# Lab notebook: a minibinder against the ribonuclease P protein component

Target, ribonuclease P protein component (Candidatus Magasanikbacteria): MLKKTHRLRKSKDYKRLVQNSRSYRFGALSVRVKPNQKNITRVGVVAGIAISKKAVVRNRVRRQLQEIMRLFLKEEKVRQGFDIMVRPDARAISLSYDKLRETLGNILQKVGVYAN
Starting binder, 80 residues: QNEEEEEEELEEIETYQDILANFIDEGDFEEAIEIARDILKDLGGKLRNKKVLRKVIKFIRRFADIYASKKLRVLKARAQ

In silico complex, binder last:
Amino acid sequence: MLKKTHRLRKSKDYKRLVQNSRSYRFGALSVRVKPNQKNITRVGVVAGIAISKKAVVRNRVRRQLQEIMRLFLKEEKVRQGFDIMVRPDARAISLSYDKLRETLGNILQKVGVYAN
Amino acid sequence: QNEEEEEEELEEIETYQDILANFIDEGDFEEAIEIARDILKDLGGKLRNKKVLRKVIKFIRRFADIYASKKLRVLKARAQ
Repeated sequence: MLKKTHRLRKSKDYKRLVQNSRSYRFGALSVRVKPNQKNITRVGVVAGIAISKKAVVRNRVRRQLQEIMRLFLKEEKVRQGFDIMVRPDARAISLSYDKLRETLGNILQKVGVYAN
Repeated sequence: QNEEEEEEELEEIETYQDILANFIDEGDFEEAIEIARDILKDLGGKLRNKKVLRKVIKFIRRFADIYASKKLRVLKARAQ
């Protein structure tokens, strides 16, 4: 589970991200990223009804991606100072944890927030 | 040009719908209300496209149903 300091939680923060960033897709994942002028990166994983009508399925995918991001942050693989929204589509349901982690790492690299 | 704008508007609406559903899943109903209010306000100026309009109307109906259902469940729990 992401620490509270690393969580995007307020509707105004999500709205700002949607209005002021572009969506970048790589496979079953898309992200939106914007500098936040803080010293800390905040992450929101948005698993919506389009993925599945079953809350259990949405929650499973959400928690998998949250755990991957938690580890990336703990291992300092993600640069600080960004708001990041991660949005899976239905294809994410059938991906293994390792495939989700690989895909997420690749898209973070493409958008320039993955630390070497 | 017009097709690219339509796709961007539809993707934005779908993203807002997913954010709303996510707030509801997490029990953050106040944030869900705020994002729904913001969607209606911001999309009011963009409702020239019938596909966008239908999507907004469907979104409003879905949110209203979810909110009423969750509120009723809370009221039933308090009555016991």

## The site

The target is the protein subunit of ribonuclease P, the enzyme that trims the leader from precursor tRNA. The site was rich in positive charge (R9, K10, K12, K15, R32, R58, R62, R87), with a greasier patch formed by Y14, V18, V46, I49 and M85.

The starting binder met it mostly with helix 1. There, E11, D18 and D25 formed salt bridges with target arginines, while Y16, I19 and F23 covered the patch and its edge. Helix 2 added E31, D38 and D42, facing target K10 and K15. Helix 3 lay further back.

Every structure and every outcome below was computed, not measured at the bench. Each variant was built on the best design so far and compared with it.

## A21D/N22T

From what the model says, A21D/N22T likely enhances binding, so both changes were carried forward. A21 had only touched target I49; D21 also reached G48 and hydrogen-bonded to the backbone of I49. N22 had bonded to the backbone of V45 and A47 and to the R62 side chain; T22 kept only the A47 bond, while resting on V46 and R62. The new polar contact at D21 may have outweighed the bonds lost at 22.

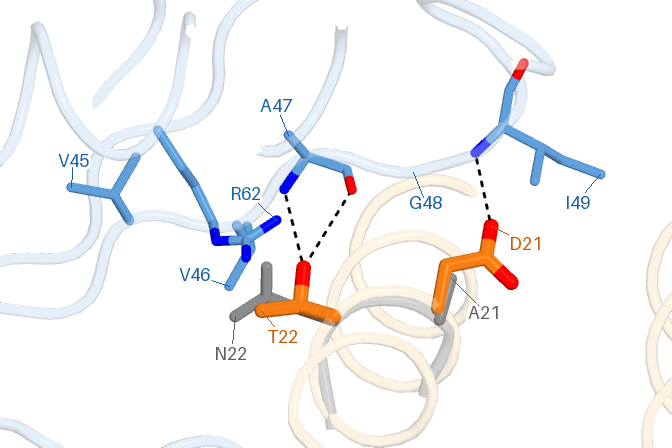
Close-up of A21D and N22T near target V45, V46, A47, G48, I49 and R62, with the old side chains gray, the new ones orange and the target's residues blue. Throughout, dashed lines are the polar contacts of just the one model drawn; a bond that most other predictions lack is treated as absent in the text.

## Y16Q/K41E

Scoring Y16Q/K41E suggested poorer binding to the target, and the best design so far stayed as it was. Y16, on helix 1, had lain against target V18; Q16 held no lasting contact. Position 41 touched nothing before or after. The loss probably came from swapping an aromatic ring for a polar chain beside a valine, though the two changes were not separated.

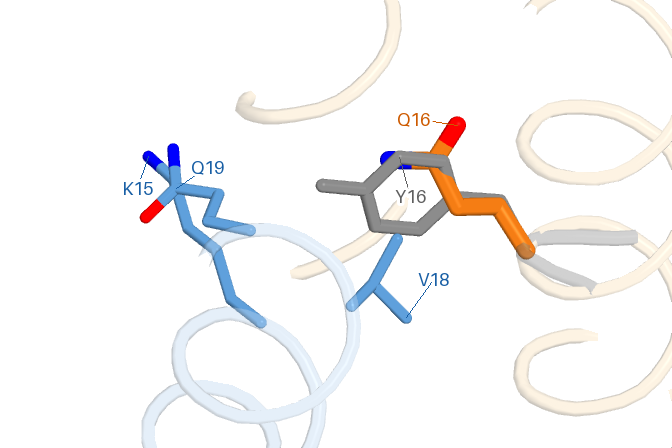
Close-up of Y16Q near target K15, V18 and Q19.

## T15V/I39V/L43Y

This variant was built from the best design so far, and toward the target it was predicted to be the stronger binder. All three changes were kept. V15, on helix 1, sat against target M85 and R87 just as T15 had, and positions 39 and 43 on helix 2 touched nothing in either version. A greasier side chain beside M85 may have helped, but the contacts don't settle which change mattered.

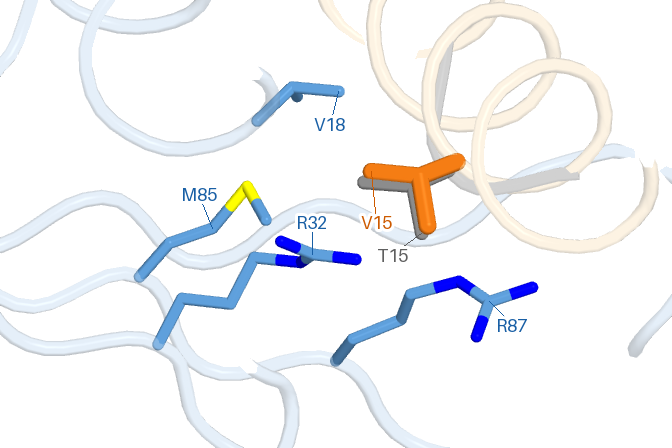
Close-up of T15V near target V18, R32, M85 and R87.

## Y16F/Q17R/E26D/I35L

Against the target, the Y16F/Q17R/E26D/I35L variant was predicted to perform better than the best design so far, and it took that place. F16 kept Y16's contacts with target K15 and V18 and added Q19. D26 formed a salt bridge with R62, which E26 had only grazed, while neighboring D25 gave up its own bridge to R62. At 35, side-chain contact with S11 gave way to a hydrogen bond from the binder's backbone. R17 found no partner. The fuller aromatic contact at 16 is a plausible contributor, not a proven one.

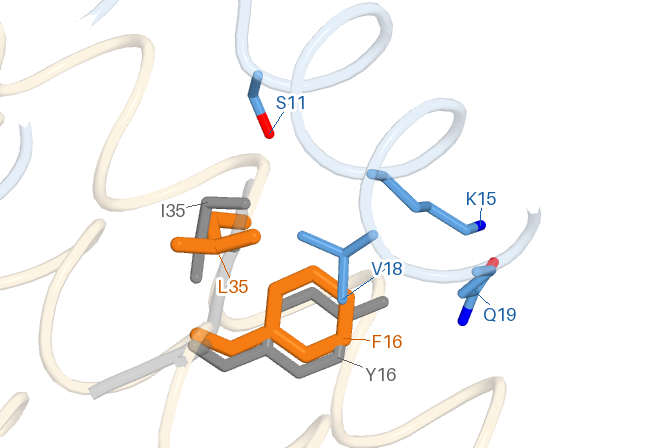
Close-up of Y16F and I35L near target S11, K15, V18 and Q19.

## E11Y/F23N/D26Y

From what the model says, E11Y/F23N/D26Y likely diminishes binding; none of it was kept. E11 had a salt bridge with target R32, which Y11 replaced with contact to S23 and a hydrogen bond to R87. N23 merely brushed R9 and S11, where F23 had covered S11 and Y14. Y26 bonded to Q66 instead of bridging R62, although D25 recovered a bridge there. Losing two acids at a basic surface probably hurt, along with the missing ring at 23.

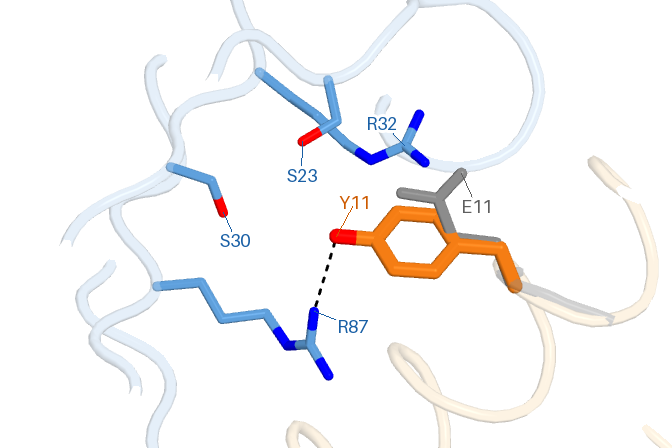
Close-up of E11Y near target S23, S30, R32 and R87.

## E11S/Y43L

Scoring E11S/Y43L suggested poorer binding to the target, so E11 and Y43 remained. S11 was left without a partner where E11 had bridged target R32, and L43 lost Y43's hydrogen bond to Q19. Serine has no charge to offer an arginine, and leucine's side chain cannot hydrogen-bond. Either loss could account for the result.

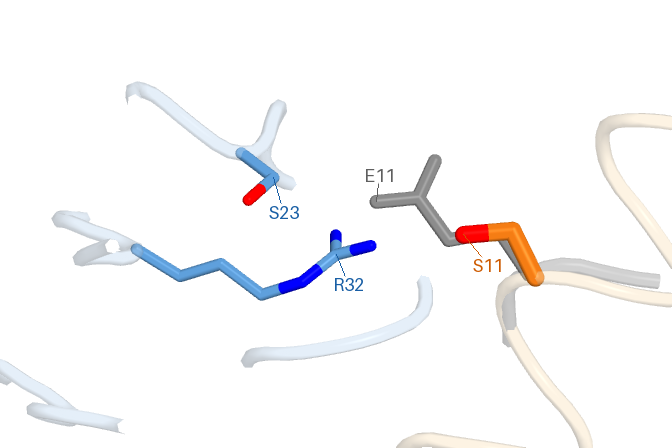
Close-up of E11S near target S23 and R32.

## E8R/I66R

This variant was built from the best design so far, and toward the target it was predicted to be the stronger binder. Both arginines were carried forward. The contacts don't explain why: E8 gave up a salt bridge with target R22 and R8 gained nothing steady, while R66, on helix 3, came near R58, a residue of the same charge. Nothing here argues for adding positive charge as a rule.

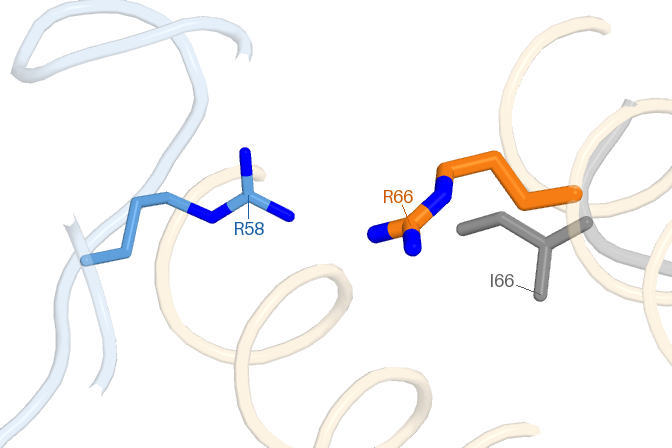
Close-up of I66R near target R58.

## I19M/E31D/D42E

Against the target, the I19M/E31D/D42E variant was predicted to perform worse than the best design so far, which stayed in place. M19 touched the same target residues as I19 (Y14, V46 and M85), and E42 kept D42's bonds to K15 and Q19. D31 held on to S11 but lost E31's salt bridge with K10. Aspartate's shorter side chain may explain that loss, and perhaps part of the result.

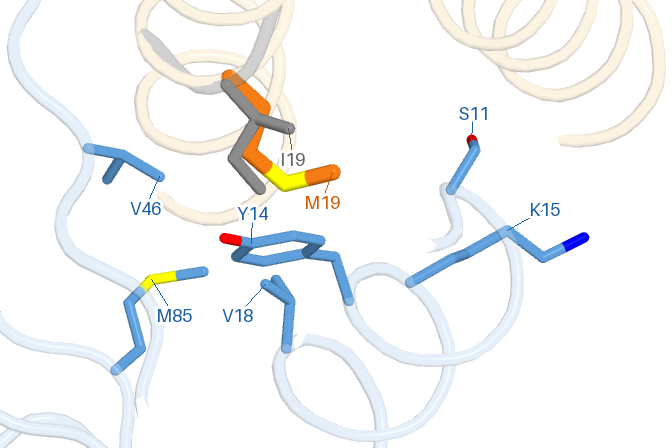
Close-up of I19M near target S11, Y14, K15, V18, V46 and M85.

## F23Y/E34D/D38L/D42E

From what the model says, F23Y/E34D/D38L/D42E likely has no effect on binding, and the best design so far was left alone. Y23 kept the ring against target S11 and Y14, and added contact with R9 and hydrogen bonds to the backbone of R9 and S11. D34 only skimmed S11. L38 spread over S11, K12 and K15, and E42 kept its bridge to K15. Gains and losses may have cancelled.

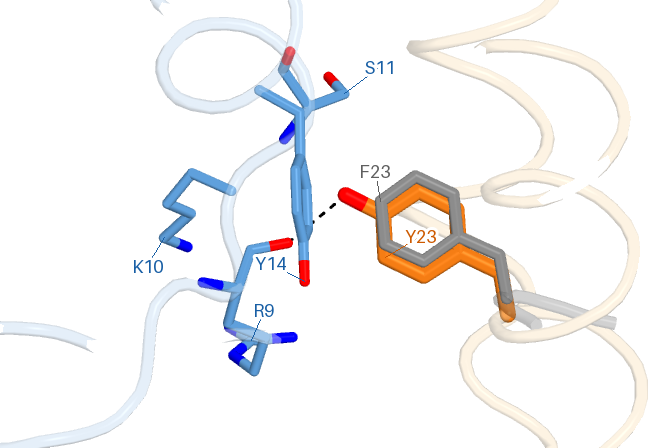
Close-up of F23Y near target R9, K10, S11 and Y14.

## E12M/F23N/D25W

Scoring E12M/F23N/D25W suggested far poorer binding to the target, and all three changes were dropped. M12 still covered target V18 and Q19. N23 just grazed R9, and W25 traded D25's salt bridge with R58 for contact with A55 and N59. T22 also lost its contacts with V46 and A47. A bulky neutral ring in place of an acid probably suited this arginine-lined spot badly, though F23N may share the blame.

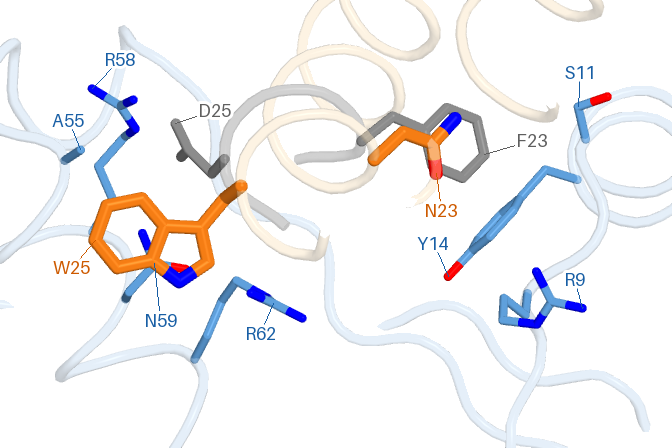
Close-up of D25W and F23N near target R9, S11, Y14, A55, R58, N59 and R62.

## D21E/T22V/F23L/E31G

This variant was built from the best design so far, and toward the target it was predicted to be the weaker binder. Nothing was kept. E21 lost D21's contacts with target G48 and I49. V22 stayed on V46 but, having no polar group in its side chain, could not keep T22's hydrogen bond to the backbone of A47. L23 and G31 each did little more than graze the target, and E31's bridge to K10 was gone. With four weakened positions, no single cause can be named.

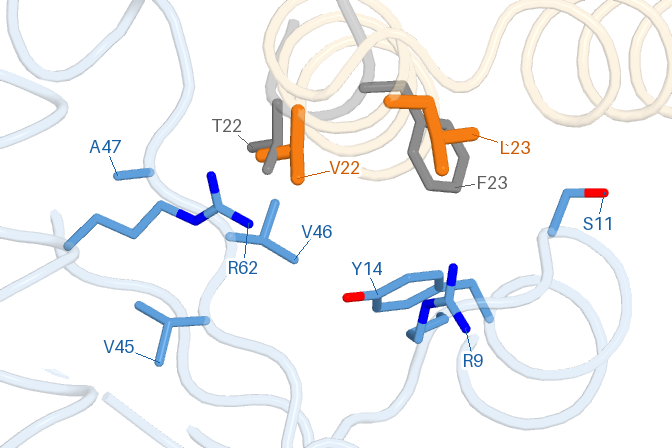
Close-up of T22V and F23L near target R9, S11, Y14, V45, V46, A47 and R62.

## E12Y/E14Q/F16Y

Against the target, the E12Y/E14Q/F16Y variant was predicted to perform worse than the best design so far, so F16 stayed. Y12 lay on target V18 and Q19 as E12 had. Y16 kept K15 and V18 and hydrogen-bonded to Q19, while D42 and Y43 lost their own bonds to Q19. Two fewer acids on a basic face may have counted against it.

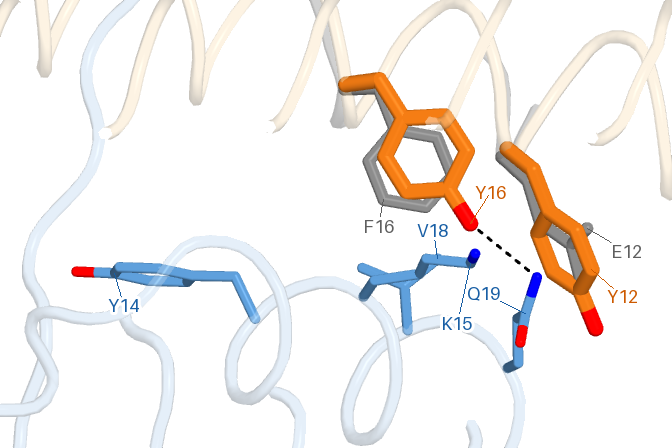
Close-up of E12Y and F16Y near target Y14, K15, V18 and Q19.

## E12D/E14G/E34K/D38N

From what the model says, E12D/E14G/E34K/D38N likely has no effect on binding, and the best design so far stood. D12 kept target V18, lost Q19 and formed a salt bridge with R32. G14 skimmed R87 much as E14 had, K34 had less hold on S11, and N38 still rested on K15. The new bridge at 12 may have offset the acids lost elsewhere.

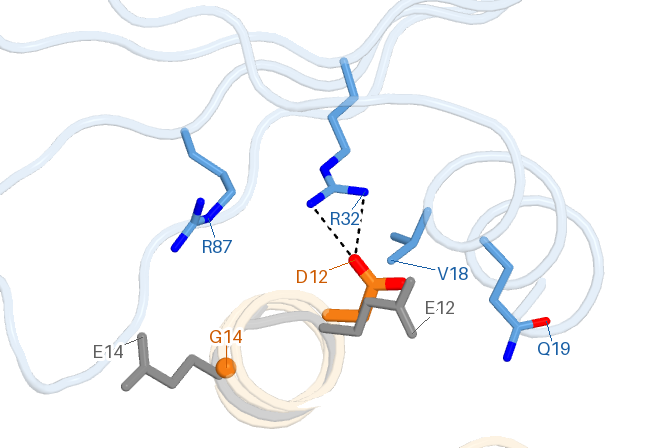
Close-up of E12D and E14G near target V18, Q19, R32 and R87.

## E11N/V15Y/L35A/D38R

Scoring E11N/V15Y/L35A/D38R suggested poorer binding to the target; none of the changes went forward. N11 only grazed R32 in place of E11's bridge. Y15 actually gained contacts, reaching R32 and hydrogen-bonding to S23. A35 lost the backbone bond to S11, and R38 sat close to K15, which repels it. The lost and reversed charges probably outweighed what Y15 gained.

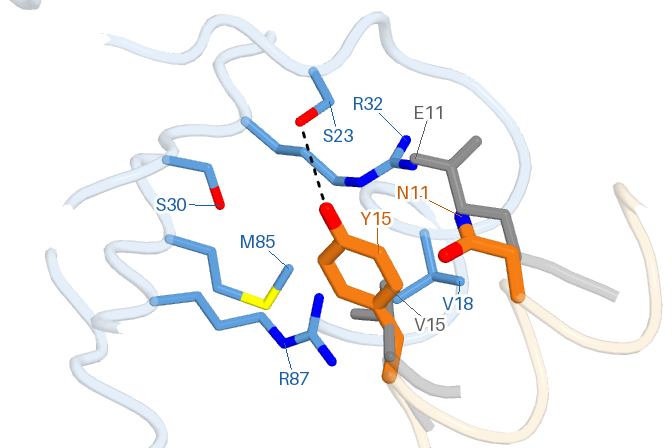
Close-up of E11N and V15Y near target V18, S23, S30, R32, M85 and R87.

## E14A/F16M/E34K/R62N

This variant was built from the best design so far, and toward the target it was predicted to be neither stronger nor weaker. The best design so far was unchanged. M16 touched the same target residues as F16 (K15, V18 and Q19), which suggests that greasy bulk may serve there even without a ring. A14 and K34 made only slight contact, and N62, on helix 3, had less hold on I49 than the binder's R62.

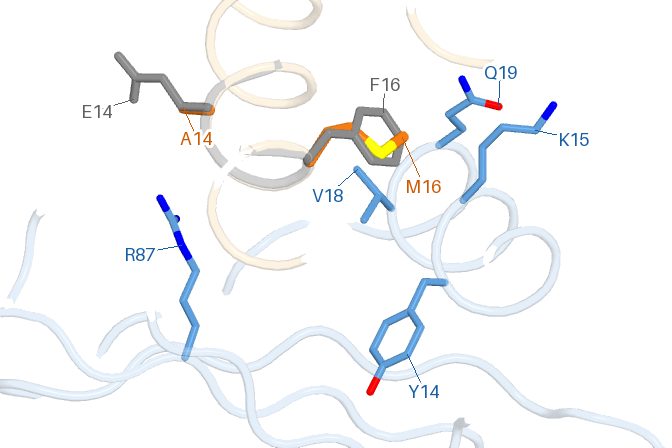
Close-up of E14A and F16M near target Y14, K15, V18, Q19 and R87.

## Q1H/V56A

Against the target, the Q1H/V56A variant was predicted to perform on par with the best design so far, which was retained. Neither residue touched the target before or after. Position 1 lies in a loop at the chain's start and position 56 on helix 3, so a flat result fits their distance from the interface.

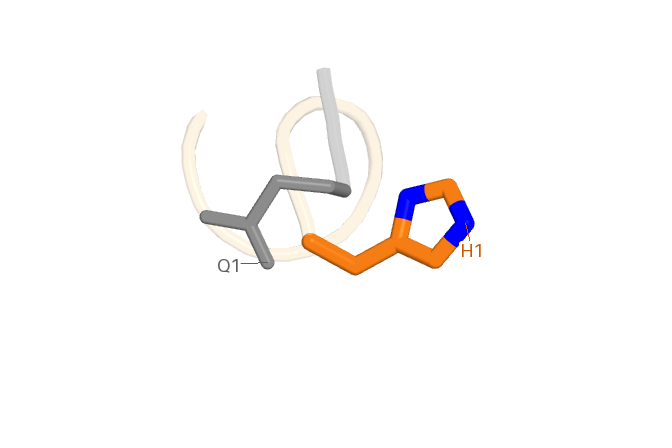
Close-up of Q1H, with no target residue close enough to be drawn.

## F23I/E31A/Y43K/R62M

From what the model says, F23I/E31A/Y43K/R62M likely diminishes binding by a large margin, and it was set aside. I23 lost F23's hold on target S11 and Y14. A31 kept only a trace of contact with S11, without the bridge to K10. K43 lost the hydrogen bond to Q19, and M62 let go of I49. The missing ring and missing acid are the likeliest causes, though the four changes came together.

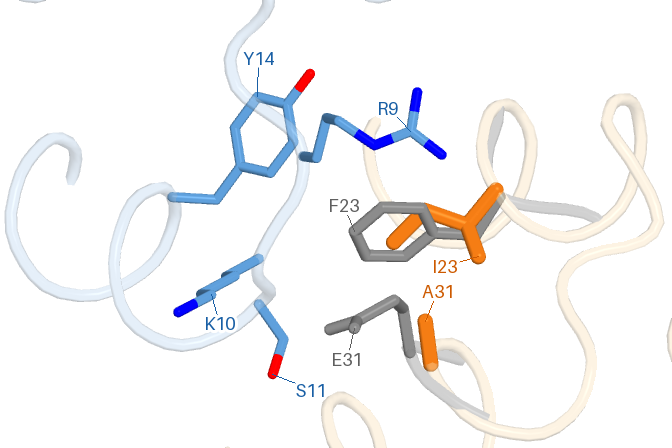
Close-up of F23I and E31A near target R9, K10, S11 and Y14.

## E11S/E12K/I19T/L47I

Scoring E11S/E12K/I19T/L47I suggested poorer binding to the target, and the best design so far was kept. S11 again had no partner at R32. K12 held V18 but lost Q19, and brought positive charge to a positive surface. T19, smaller and more polar than I19, kept Y14 and V46 but lost M85. Position 47 touched nothing. Any of the first three could have contributed.

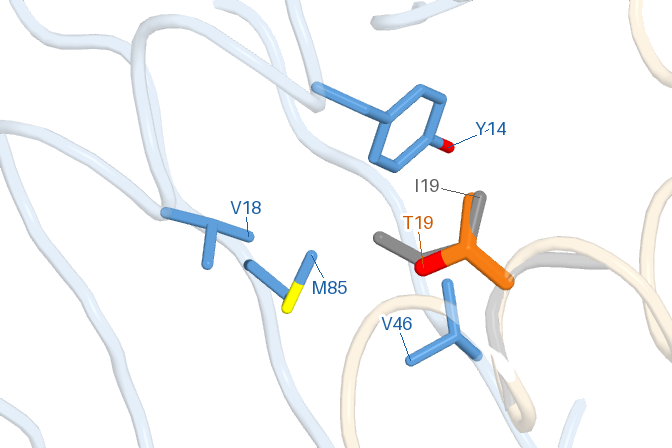
Close-up of I19T near target Y14, V18, V46 and M85.

## The best design overall

The best overall was the E8R/I66R variant, which also carried every change kept before it. It was predicted to bind far better than the starting design.

Final binder: QNEEEEERELEEIEVFRDILDTFIDDGDFEEAIELARDVLKDYGGKLRNKKVLRKVIKFIRRFADRYASKKLRVLKARAQ

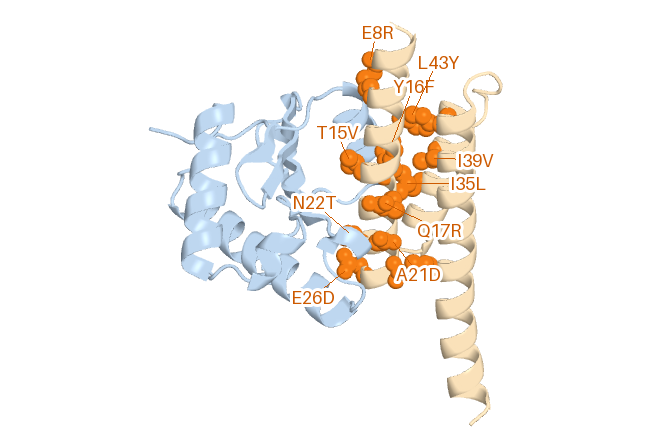
The whole final complex, with the target pale blue, the binder pale orange and the side chains that differ from the start shown as orange spheres.

## What this target wants from a binder

The predictions favor a helix 1 that alternates acids with greasy side chains. E11 faces target R32, and every replacement tried (Y, S, N) came in a weaker variant, always alongside other changes. D25 and D26 face R58 and R62; variants with W25 or Y26 also fell back. D21 and T22 suit the stretch from V46 to I49, where small polar side chains can reach the backbone.

Between the acids, V15, F16 and I19 cover V18, V46 and M85. Position 16 favors greasy bulk: phenylalanine did well, methionine held level, and glutamine did poorly. Position 23 seems to want an aromatic ring, since tyrosine held level while asparagine, leucine and isoleucine all appeared in weaker variants.

On helix 2, E31 is the residue to protect, for its bridge to K10; D, G and A there all came with losses. Y43 is worth keeping for its bond to Q19. Positions 34 and 38 look more forgiving, though arginine at 38 came in a weaker variant.

What to avoid is losing acids that face the target's arginines and lysines, or putting small or polar residues where the greasy patch needs cover. The gain with R8 and R66 remains unexplained, so it is a result to test, not a rule to copy.